User: The target is a bacterial transcriptional activator domain-containing protein from an unclassified Streptomyces, possibly just one domain of it: MATEAMQVDVHTFTETALGVVQGYGSPLPAHLPLGLLGGEDLLPGWDEDWVLLERERLRQLRLHALDALAETLVRQGKPALALEAAWASVRTEPLRESGHRVVVSVHLAEGNLSEAVHHYQAFRRLLNEELGVEPSPQFTRMLPVHRPGRALRDRP

The starting binder is an antibody Fv: VH: QVQLVQSGAEVKKPGASVKVSCKASGYIPYFEAISWVRQAPGQGIEWMGWIILMAGNANYAQKVQGRVTMTTDRSTSTAYMDLRSLRSDDTAVYYCARGYRLGNTYRYYLGSLSVWGQGTTVTVSS VL: DVVMTQSPLSLPVTLGQPASISCRSSQSLLTSRGYNSLNWFQQRPGQSPRRLIYKGSRRASGVPDRFSGSGSGTDFTLKISRVEAEDVGFYYCMQNAHSPLTFGGGTKVEIK

Predicted complex (target, then binder):
């Protein structure tokens, strides 16, 4: 039966993700963990409630691990790899602000202000359309976003 | 703002293939999905599938499964829709439209179709 | 698949008068987040579709306030408070609560 092999795969993924989140693998290995960047979900095609809940737990763990991995890679001077991890986080959950903050921080670390501003604006538009809210003040303060000026009344 | 510019009109014979392009301008976030829809003359709109422009993974409507392939070229920010084994009832205007993929792998939704390409007329006749 | 049914199929209107288009879905479009995943599009003659309303009642950027959307669950309405000549064309509802995305059959709006 395939259940034992699937539990080993989940166990291996969980240990890899926790190691990244907790900083166990510093310095990082020469290659990014493939299981964190992509791959199939647990038991593809199964709809039972316990499988759906476990997939969500693993998905949340993966998102946290990807953010931590990207931040660590920025600190280690590896922005190209950091961006790959950050994009994987954003692809998995586009409404989650922390992944977007990491993408912007990588662009800023490389001096790519235009890319940073454009990414922030794309996220802001998505967030506003889907949830009707603005990004956190923490995110807004990362960028020199042009504040809307008050309309000055002309003085006769 | 993202604009979507599609390739020009095509006239094809039954049994041939057509490949329609959709070039996105402006900043393209990795979570942007391009949907393909079609509208036969005097008919409503039928959704054909979606592709994540920057990642290349796609999902197809069951009606066109097996005859359609959607691809991307990340270097040019272009999505493609290739429809094979054309029949006369494939005559339609084909649109690409921008949306986002939201949710998780098992319960995802495409966001609203906020930006549309100008359309590509494909005529299939003998 | 979720079936989207529009009525009327053809809607002759008088300039300056209100117009109303109905859309009914075979399944509820109310999401767990408390909004309805229902959209309205306008397609003027010879043009591609343009989004008017999303999430049941929110106007898209640049859409005049004479357009409004209402309804919940399975029964939705697009209203034009005062029809203008530029409003001629086809109107489509679309649901994005369930895969695959599905559209209503369209309503042709014409000036009498």
């Amino acid at each position: 039966m395939a259940t034992e092999a699937m539990q080993v795969d989940v166990h291996t993924f969980t240990e890899t993700a926790l190691g990244v989140v907790q900083g166990y693998g510093s310095p990082l290995p020469a290659h990014l963990p493939l299981g964190l960047l992509g791959g199939e979900d647990l038991l593809p095609g199964w709809d039972e409630d316990w499988v759906l809940l476990e997939r969500e737990r693993l998905r949340q763990l993966r998102l946290h691990a990807l953010d931590a991995l990207a931040e660590t890679l920025v600190r280690q001077g590896k922005p190209a790899l950091a961006l790959e991890a950050a994009w994987a986080s954003v692809r998995t959950e586009p409404l989650r602000e922390s992944g977007h903050r990491v993408v912007v921080s990588v662009h800023l670390a490389e001096g790519n202000l235009s890319e940073a501003v454009h990414h922030y604006q794309a996220f802001r538009r998505l967030l506003n359309e889907e949830l009707g809210v603005e990004p956190s003040p923490q995110f807004t303060r990362m960028l020199p976003v042009h504040r809307p000026g008050r309309a000055l009344r002309d003085r006769p | 703002q993202v604009q979507l510019v599609q390739s020009g009109a095509e006239v094809k014979k039954p049994g041939a293939s057509v490949k329609v392009s959709c070039k996105a301008s402006g900043y393209i976030p990795y979570f942007e999905a391009i949907s393909w829809v079609r509208q036969a003359p005097g008919q409503g709109i039928e959704w054909m599938g979606w592709i994540i422009l920057m990642a290349g993974n796609a999902n197809y409507a069951q009606k066109v499964q097996g005859r359609v392939t959607m691809t991307t070229d990340r270097s040019t920010s272009t999505a493609y829709m290739d429809l094979r084994s054309l029949r006369s009832d494939d005559t339609a205007v084909y649109y690409c439209a921008r949306g986002y993929r939201l949710g998780n792998t098992y319960r995802y939704y495409l966001g609203s179709l906020s930006v549309w390409g100008q359309g590509t007329t494909v005529t299939v006749s003998s | 698949d979720v079936v989207m049914t529009q009525s009327p199929l053809s809607l002759p209107v008088t300039l300056g008068q209100p117009a109303s288009i109905s859309c009914r879905s075979s399944q509820s479009l109310l999401t767990s987040r408390g909004y309805n995943s229902l959209n309205w599009f306008q397609q003027r003659p010879g043009q591609s579709p343009r989004r008017l309303i999303y999430k049941g009642s929110r106007r898209a950027s640049g859409v005049p306030d004479r357009f409004s959307g209402s309804g919940s669950g399975t029964d939705f309405t697009l209203k034009i408070s005062r029809v203008e000549a530029e409003d001629v064309g086809f109107y489509y509802c679309m649901q994005n609560a369930h895969s695959p995305l599905t559209f209503g059959g369209g309503t042709k709006v014409e000036i009498k």

Where does it sit?

Reply: The site is mostly helical. It includes the target's W87, V90, R91, H100 and much of the stretch from H118 to L131, along with loop residues such as D41 and P94. Numbering is sequential along each chain, with no antibody scheme, and binder residues are marked VH or VL. All structures and changes in binding here are computed, not measured.

User: Does VH Y27F+G111E make the association less stable?

Reply: Yes, it is predicted to be less stable. VH Y27, in CDR-H1, lies against the target's H118, H119 and A122 and hydrogen-bonds to H119. VH G111, in CDR-H3, grazes the target's E130. The variant cannot be placed reliably. Losing the hydroxyl or bringing an acid near E130 could each be responsible.

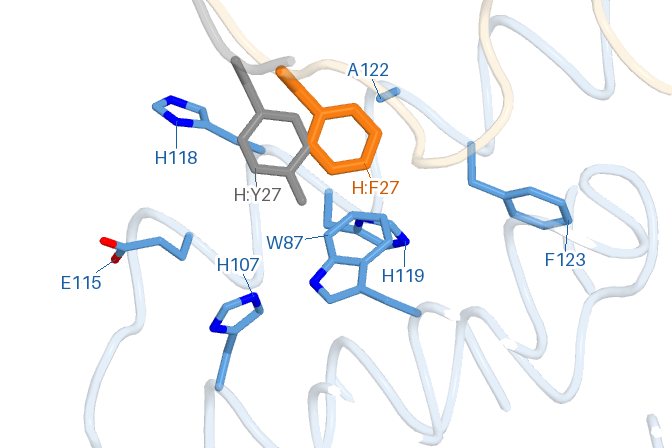
VH Y27F, laid onto the earlier pose near the target's H118, H119 and A122, with the old side chain gray, the new one orange and target residues blue. These views use one predicted model apiece and draw its polar contacts as dashes; the description keeps to bonds found in a majority of the models.

User: Is binding increased, decreased or unchanged with VH F31T?

Reply: Decreased, in the prediction. VH F31, in CDR-H1, rests among the target's V90, P94, H100 and L126, a largely nonpolar patch. Threonine yields no dependable pose, and is probably too small and polar to cover that surface.

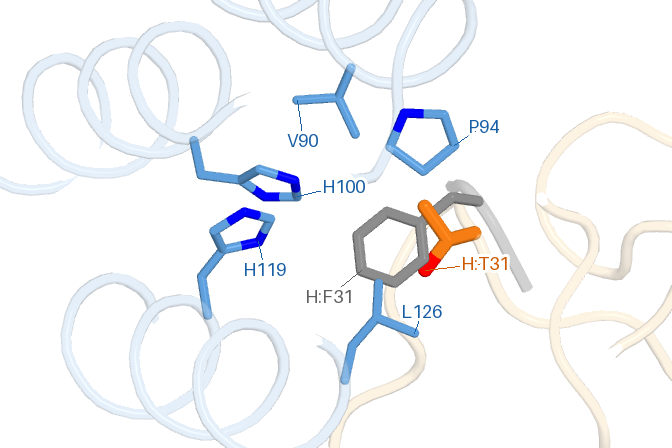
VH F31T with the target's V90, P94, H100 and L126.

User: Tell me if VL Y54K compromises binding.

Reply: Yes, predicted binding is compromised. VL Y54 is a framework residue lying against the target's E129. Lysine might seem a natural partner for glutamate, but the variant's position is uncertain. The ring may matter more than another charge, since VL R51 already forms a salt bridge with E129.

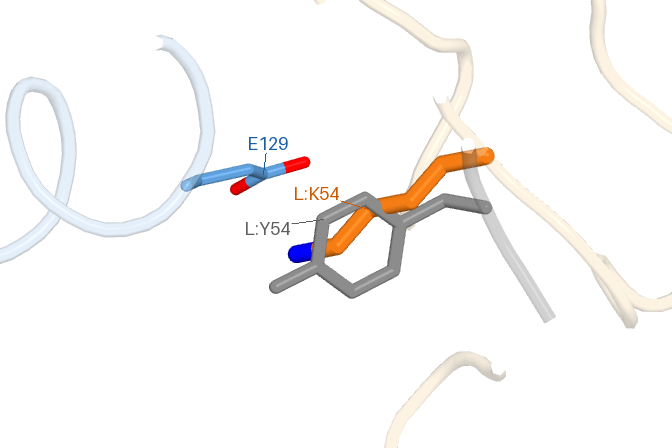
VL Y54K beside the target's E129.

User: Does VL Y54W destabilize the association?

Reply: Yes, the modelled association is less stable, again without a trustworthy pose. Tryptophan keeps an aromatic ring but is bulkier and lacks the hydroxyl. With the lysine result, this suggests that the spot beside the target's E129 suits tyrosine's particular shape and chemistry.

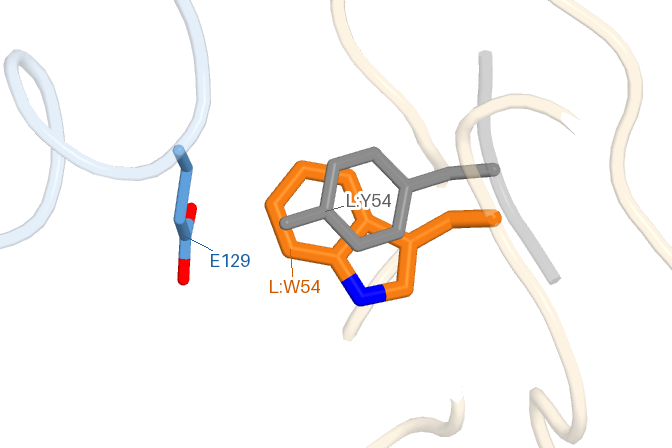
VL Y54W beside the target's E129.

User: How would you classify the effect of VH Y100K+VL R58N?

Reply: Predicted binding is decreased. VH Y100, in CDR-H3, touches the target's L126, while VL R58, in CDR-L2, hydrogen-bonds to the backbone of the target's E129. The variant gives up a ring and shortens a hydrogen-bond donor at once. No clear pose emerges, and the two effects cannot be separated.

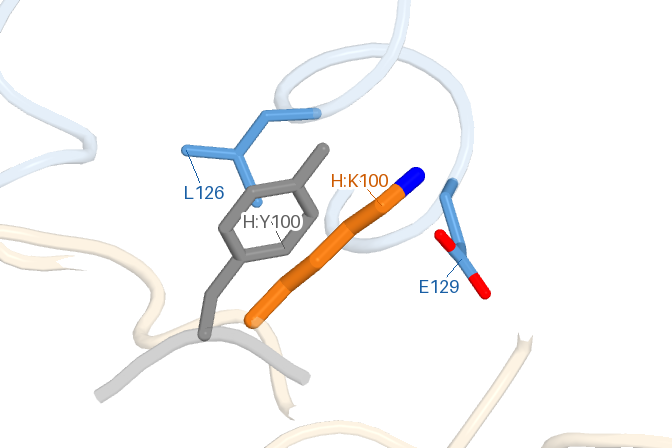
VH Y100K, laid onto the earlier pose, with the target's L126 and E129.

User: Does VH F31L compromise binding?

Reply: Yes, it is expected to. Leucine is nonpolar, yet like threonine it leaves the binder without a reliable placement. Hydrophobicity alone therefore seems insufficient: the patch around the target's V90, P94, H100 and L126 probably needs phenylalanine's broad, flat ring.

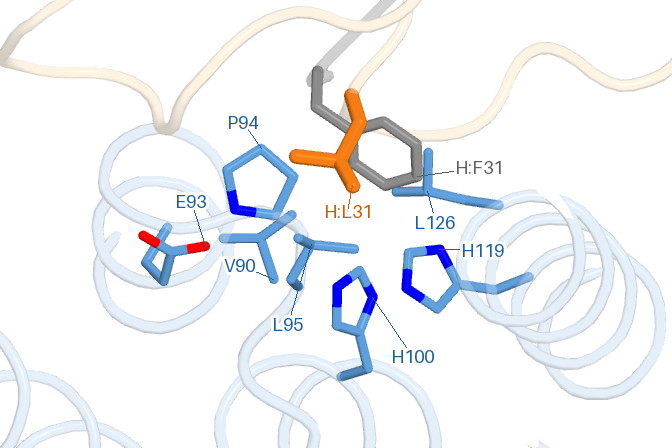
VH F31L, laid onto the earlier pose, with the target's V90, P94, H100 and L126.

User: Is the association less stable with VH G103V?

Reply: No, predicted stability is about the same. VH G103, in CDR-H3, only brushes the target's T92 and E93, whereas valine meets its R59. VH Y106 trades the target's D41 and R55 for L52 and L53, VH A55 reaches the target's R91, and VL R58 loses its backbone hydrogen bond. Gains and losses appear to cancel, and the starting design remains the baseline.

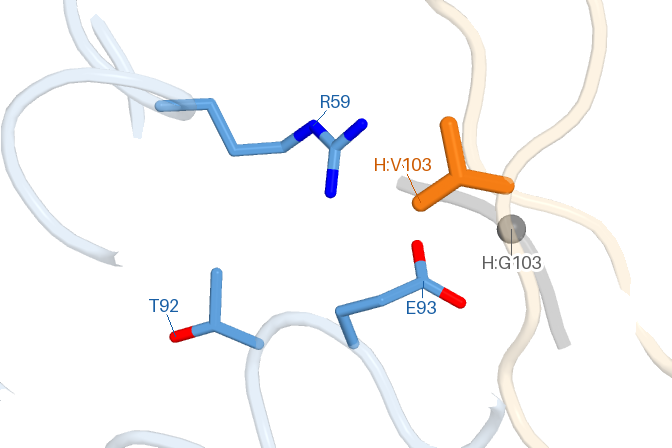
VH G103V with the target's R59, T92 and E93.

User: Classify VH Y27S: increased, decreased or unchanged binding?

Reply: Decreased, as computed, with no convincing pose. Serine keeps a hydroxyl but has neither the reach nor the ring of tyrosine. This replacement is made alone, so it points to VH Y27 itself as important, probably for its contact with the target's H118, H119 and A122.

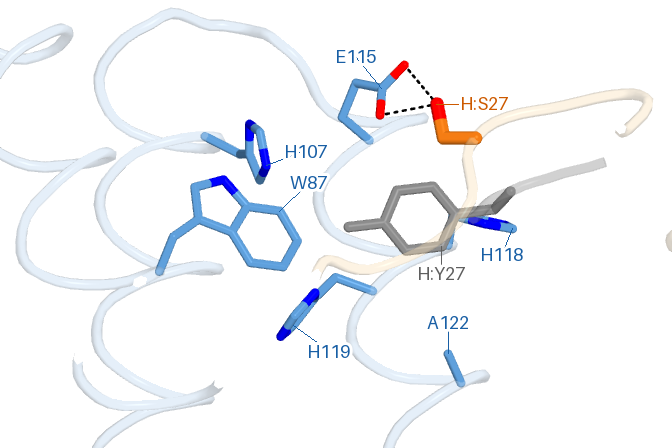
VH Y27S with the target's H118, H119 and A122.

User: Tell me whether VH T105S+S114D compromises binding.

Reply: It doesn't; it strengthens predicted binding. Both positions are in CDR-H3. VH 105 skims the target's D41 before and after. VH S114 hardly reaches the target's E129, and aspartate puts a like charge near it, which would normally be unfavorable. However, VH E32 gains a salt bridge with the target's R125, and VH Y100 gains hydrogen bonds to R125 and the backbone of L126. The benefit may thus be indirect, and neither replacement can be credited alone. Both enter the baseline.

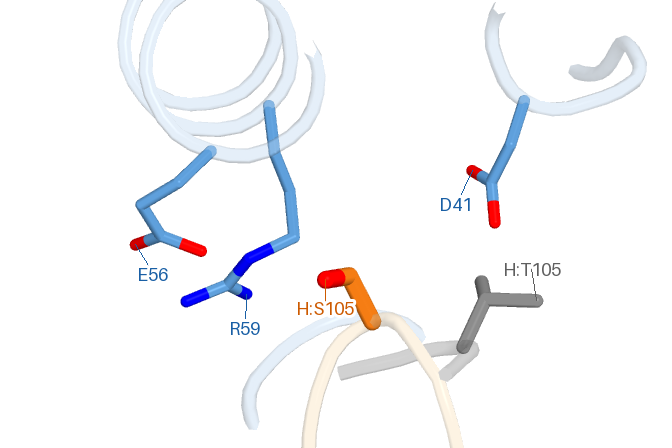
VH T105S with the target's D41, E56 and R59.

User: Does VH Y27W+VL R33I make the association less stable?

Reply: Yes, stability is predicted to fall. Tryptophan still touches the target's H118 and H119 but loses the hydrogen bond to H119. In CDR-L1, VL R33 has no consistent contact, and isoleucine just reaches the target's L131. The binder shifts and makes new contacts, including a salt bridge from VH R74 to the target's E84, but loses the bonds just gained to R125 and L126. That trade may explain the decline, though either replacement could drive it.

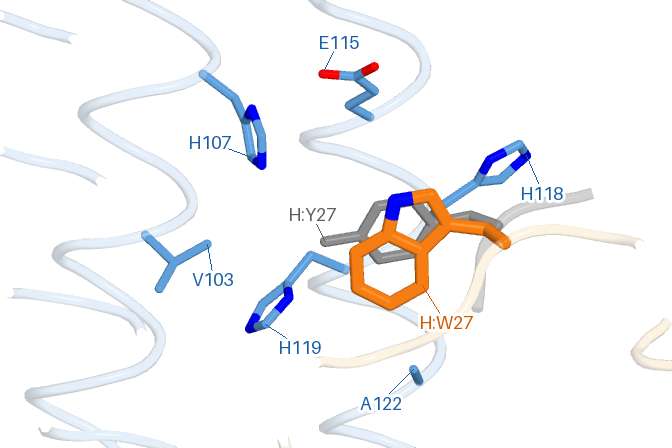
VH Y27W with the target's H118, H119 and A122.

User: Is binding increased, decreased or unchanged by VH S112P?

Reply: Essentially unchanged in the prediction. VH S112, in CDR-H3, has no lasting contact, and proline lightly touches the target's E129 and E130. VH Y100 loses its hydrogen bonds and its contact with E129 at no evident cost, which hints that those bonds contribute little. The baseline keeps serine.

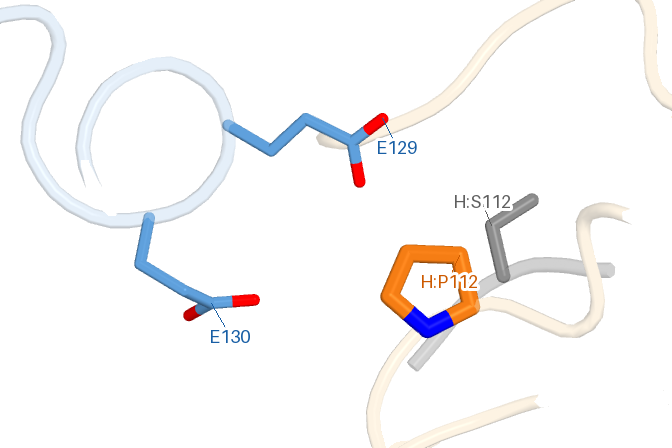
VH S112P with the target's E129 and E130.

User: Does VL S37D compromise binding?

Reply: No, it strengthens modelled binding. Neither residue at this CDR-L1 position makes a persistent target contact, so the effect is presumably indirect. VH Y109 now lies against the target's E130 and VL R33 forms a salt bridge with it, while VL K55 loses its hydrogen bonds to the backbone of E129 and E130. The contacts don't reveal how aspartate causes this rearrangement. It joins the baseline.

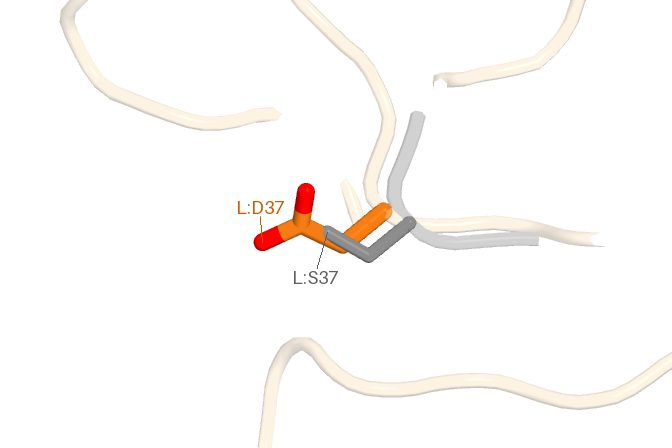
VL S37D, with no target residue close enough to be drawn.

User: Does VH Y30H+Y100R make the association less stable?

Reply: Yes, it is predicted to be far less stable. VH Y30 lies against the target's W87 and R91; histidine keeps W87 and hydrogen-bonds to R91. Arginine at VH 100 still touches the target's L126 and forms a salt bridge with E129, but loses the backbone hydrogen bond and sits near the positive R125. VH P29 and M54 also lose contact with W87, and VH Y109 with E130. Repulsion and lost packing plausibly outweigh the new bonds, though the blame cannot be divided between the replacements.

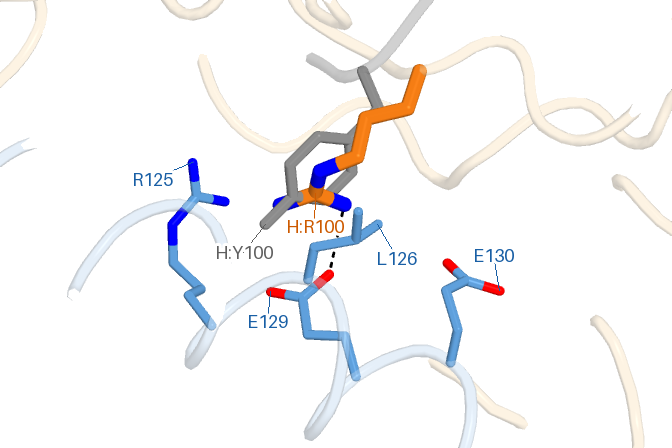
VH Y100R with the target's R125, L126, E129 and E130.

User: And how would you classify VH Y100F?

Reply: Predicted binding is increased. Tyrosine touches the target's L126 and E129 and hydrogen-bonds to the L126 backbone. Phenylalanine gives up that bond but spreads its contact across R125, L126, E129 and E130. An uncharged ring seems to suit this spot between opposite charges, which also fits the lysine and arginine variants. The replacement is kept.

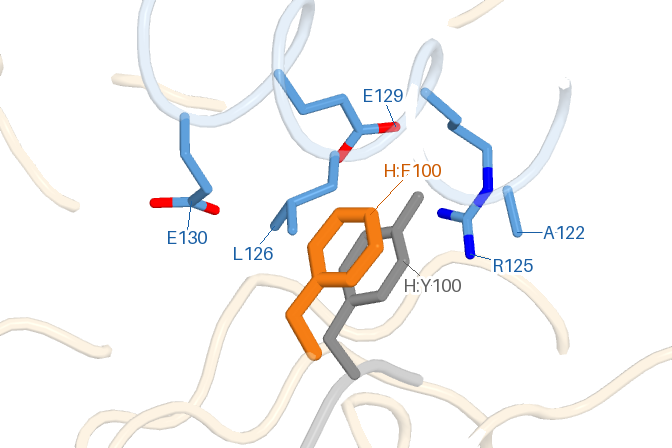
VH Y100F with the target's R125, L126, E129 and E130.

User: Which design is best overall?

Reply: The one carrying VH Y100F+T105S+S114D and VL S37D. It is predicted to bind far better than the start, although its modelled interface is only moderately certain.

Its sequence is: VH: QVQLVQSGAEVKKPGASVKVSCKASGYIPYFEAISWVRQAPGQGIEWMGWIILMAGNANYAQKVQGRVTMTTDRSTSTAYMDLRSLRSDDTAVYYCARGFRLGNSYRYYLGSLDVWGQGTTVTVSS VL: DVVMTQSPLSLPVTLGQPASISCRSSQSLLTSRGYNDLNWFQQRPGQSPRRLIYKGSRRASGVPDRFSGSGSGTDFTLKISRVEAEDVGFYYCMQNAHSPLTFGGGTKVEIK

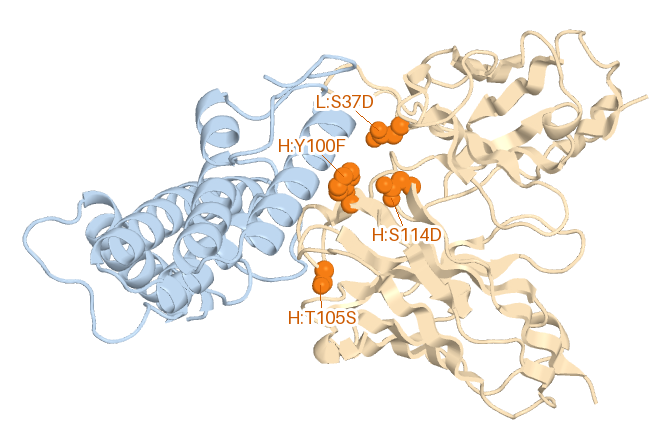
The whole final complex, with the target pale blue, the binder pale orange and the side chains that differ from the start as orange spheres.

User: What does this target want from a binder?

Reply: The predictions favor aromatic rings of particular shapes: tyrosine at VH 27 against the target's H118 and H119, phenylalanine at VH 31 among V90, P94, H100 and L126, phenylalanine at VH 100 over R125 to E130, and tyrosine at VL 54 beside E129. VH Y30 covers the target's W87 and R91, though it is never changed alone.

Complementary charges surround these rings in the final model. VH E32 and D114 pair with the target's R125, VL R51 with its E129, and VL K55 with its E130. The predictions also favor aspartate at VL 37, away from direct contact, and serine at VH 105 together with aspartate at VH 114.

They argue against shrinking VH 27 or VH 31 and against lysine or tryptophan at VL 54. Less certainly, since those replacements come paired with others, they also discourage a positive charge at VH 100, next to the target's R125.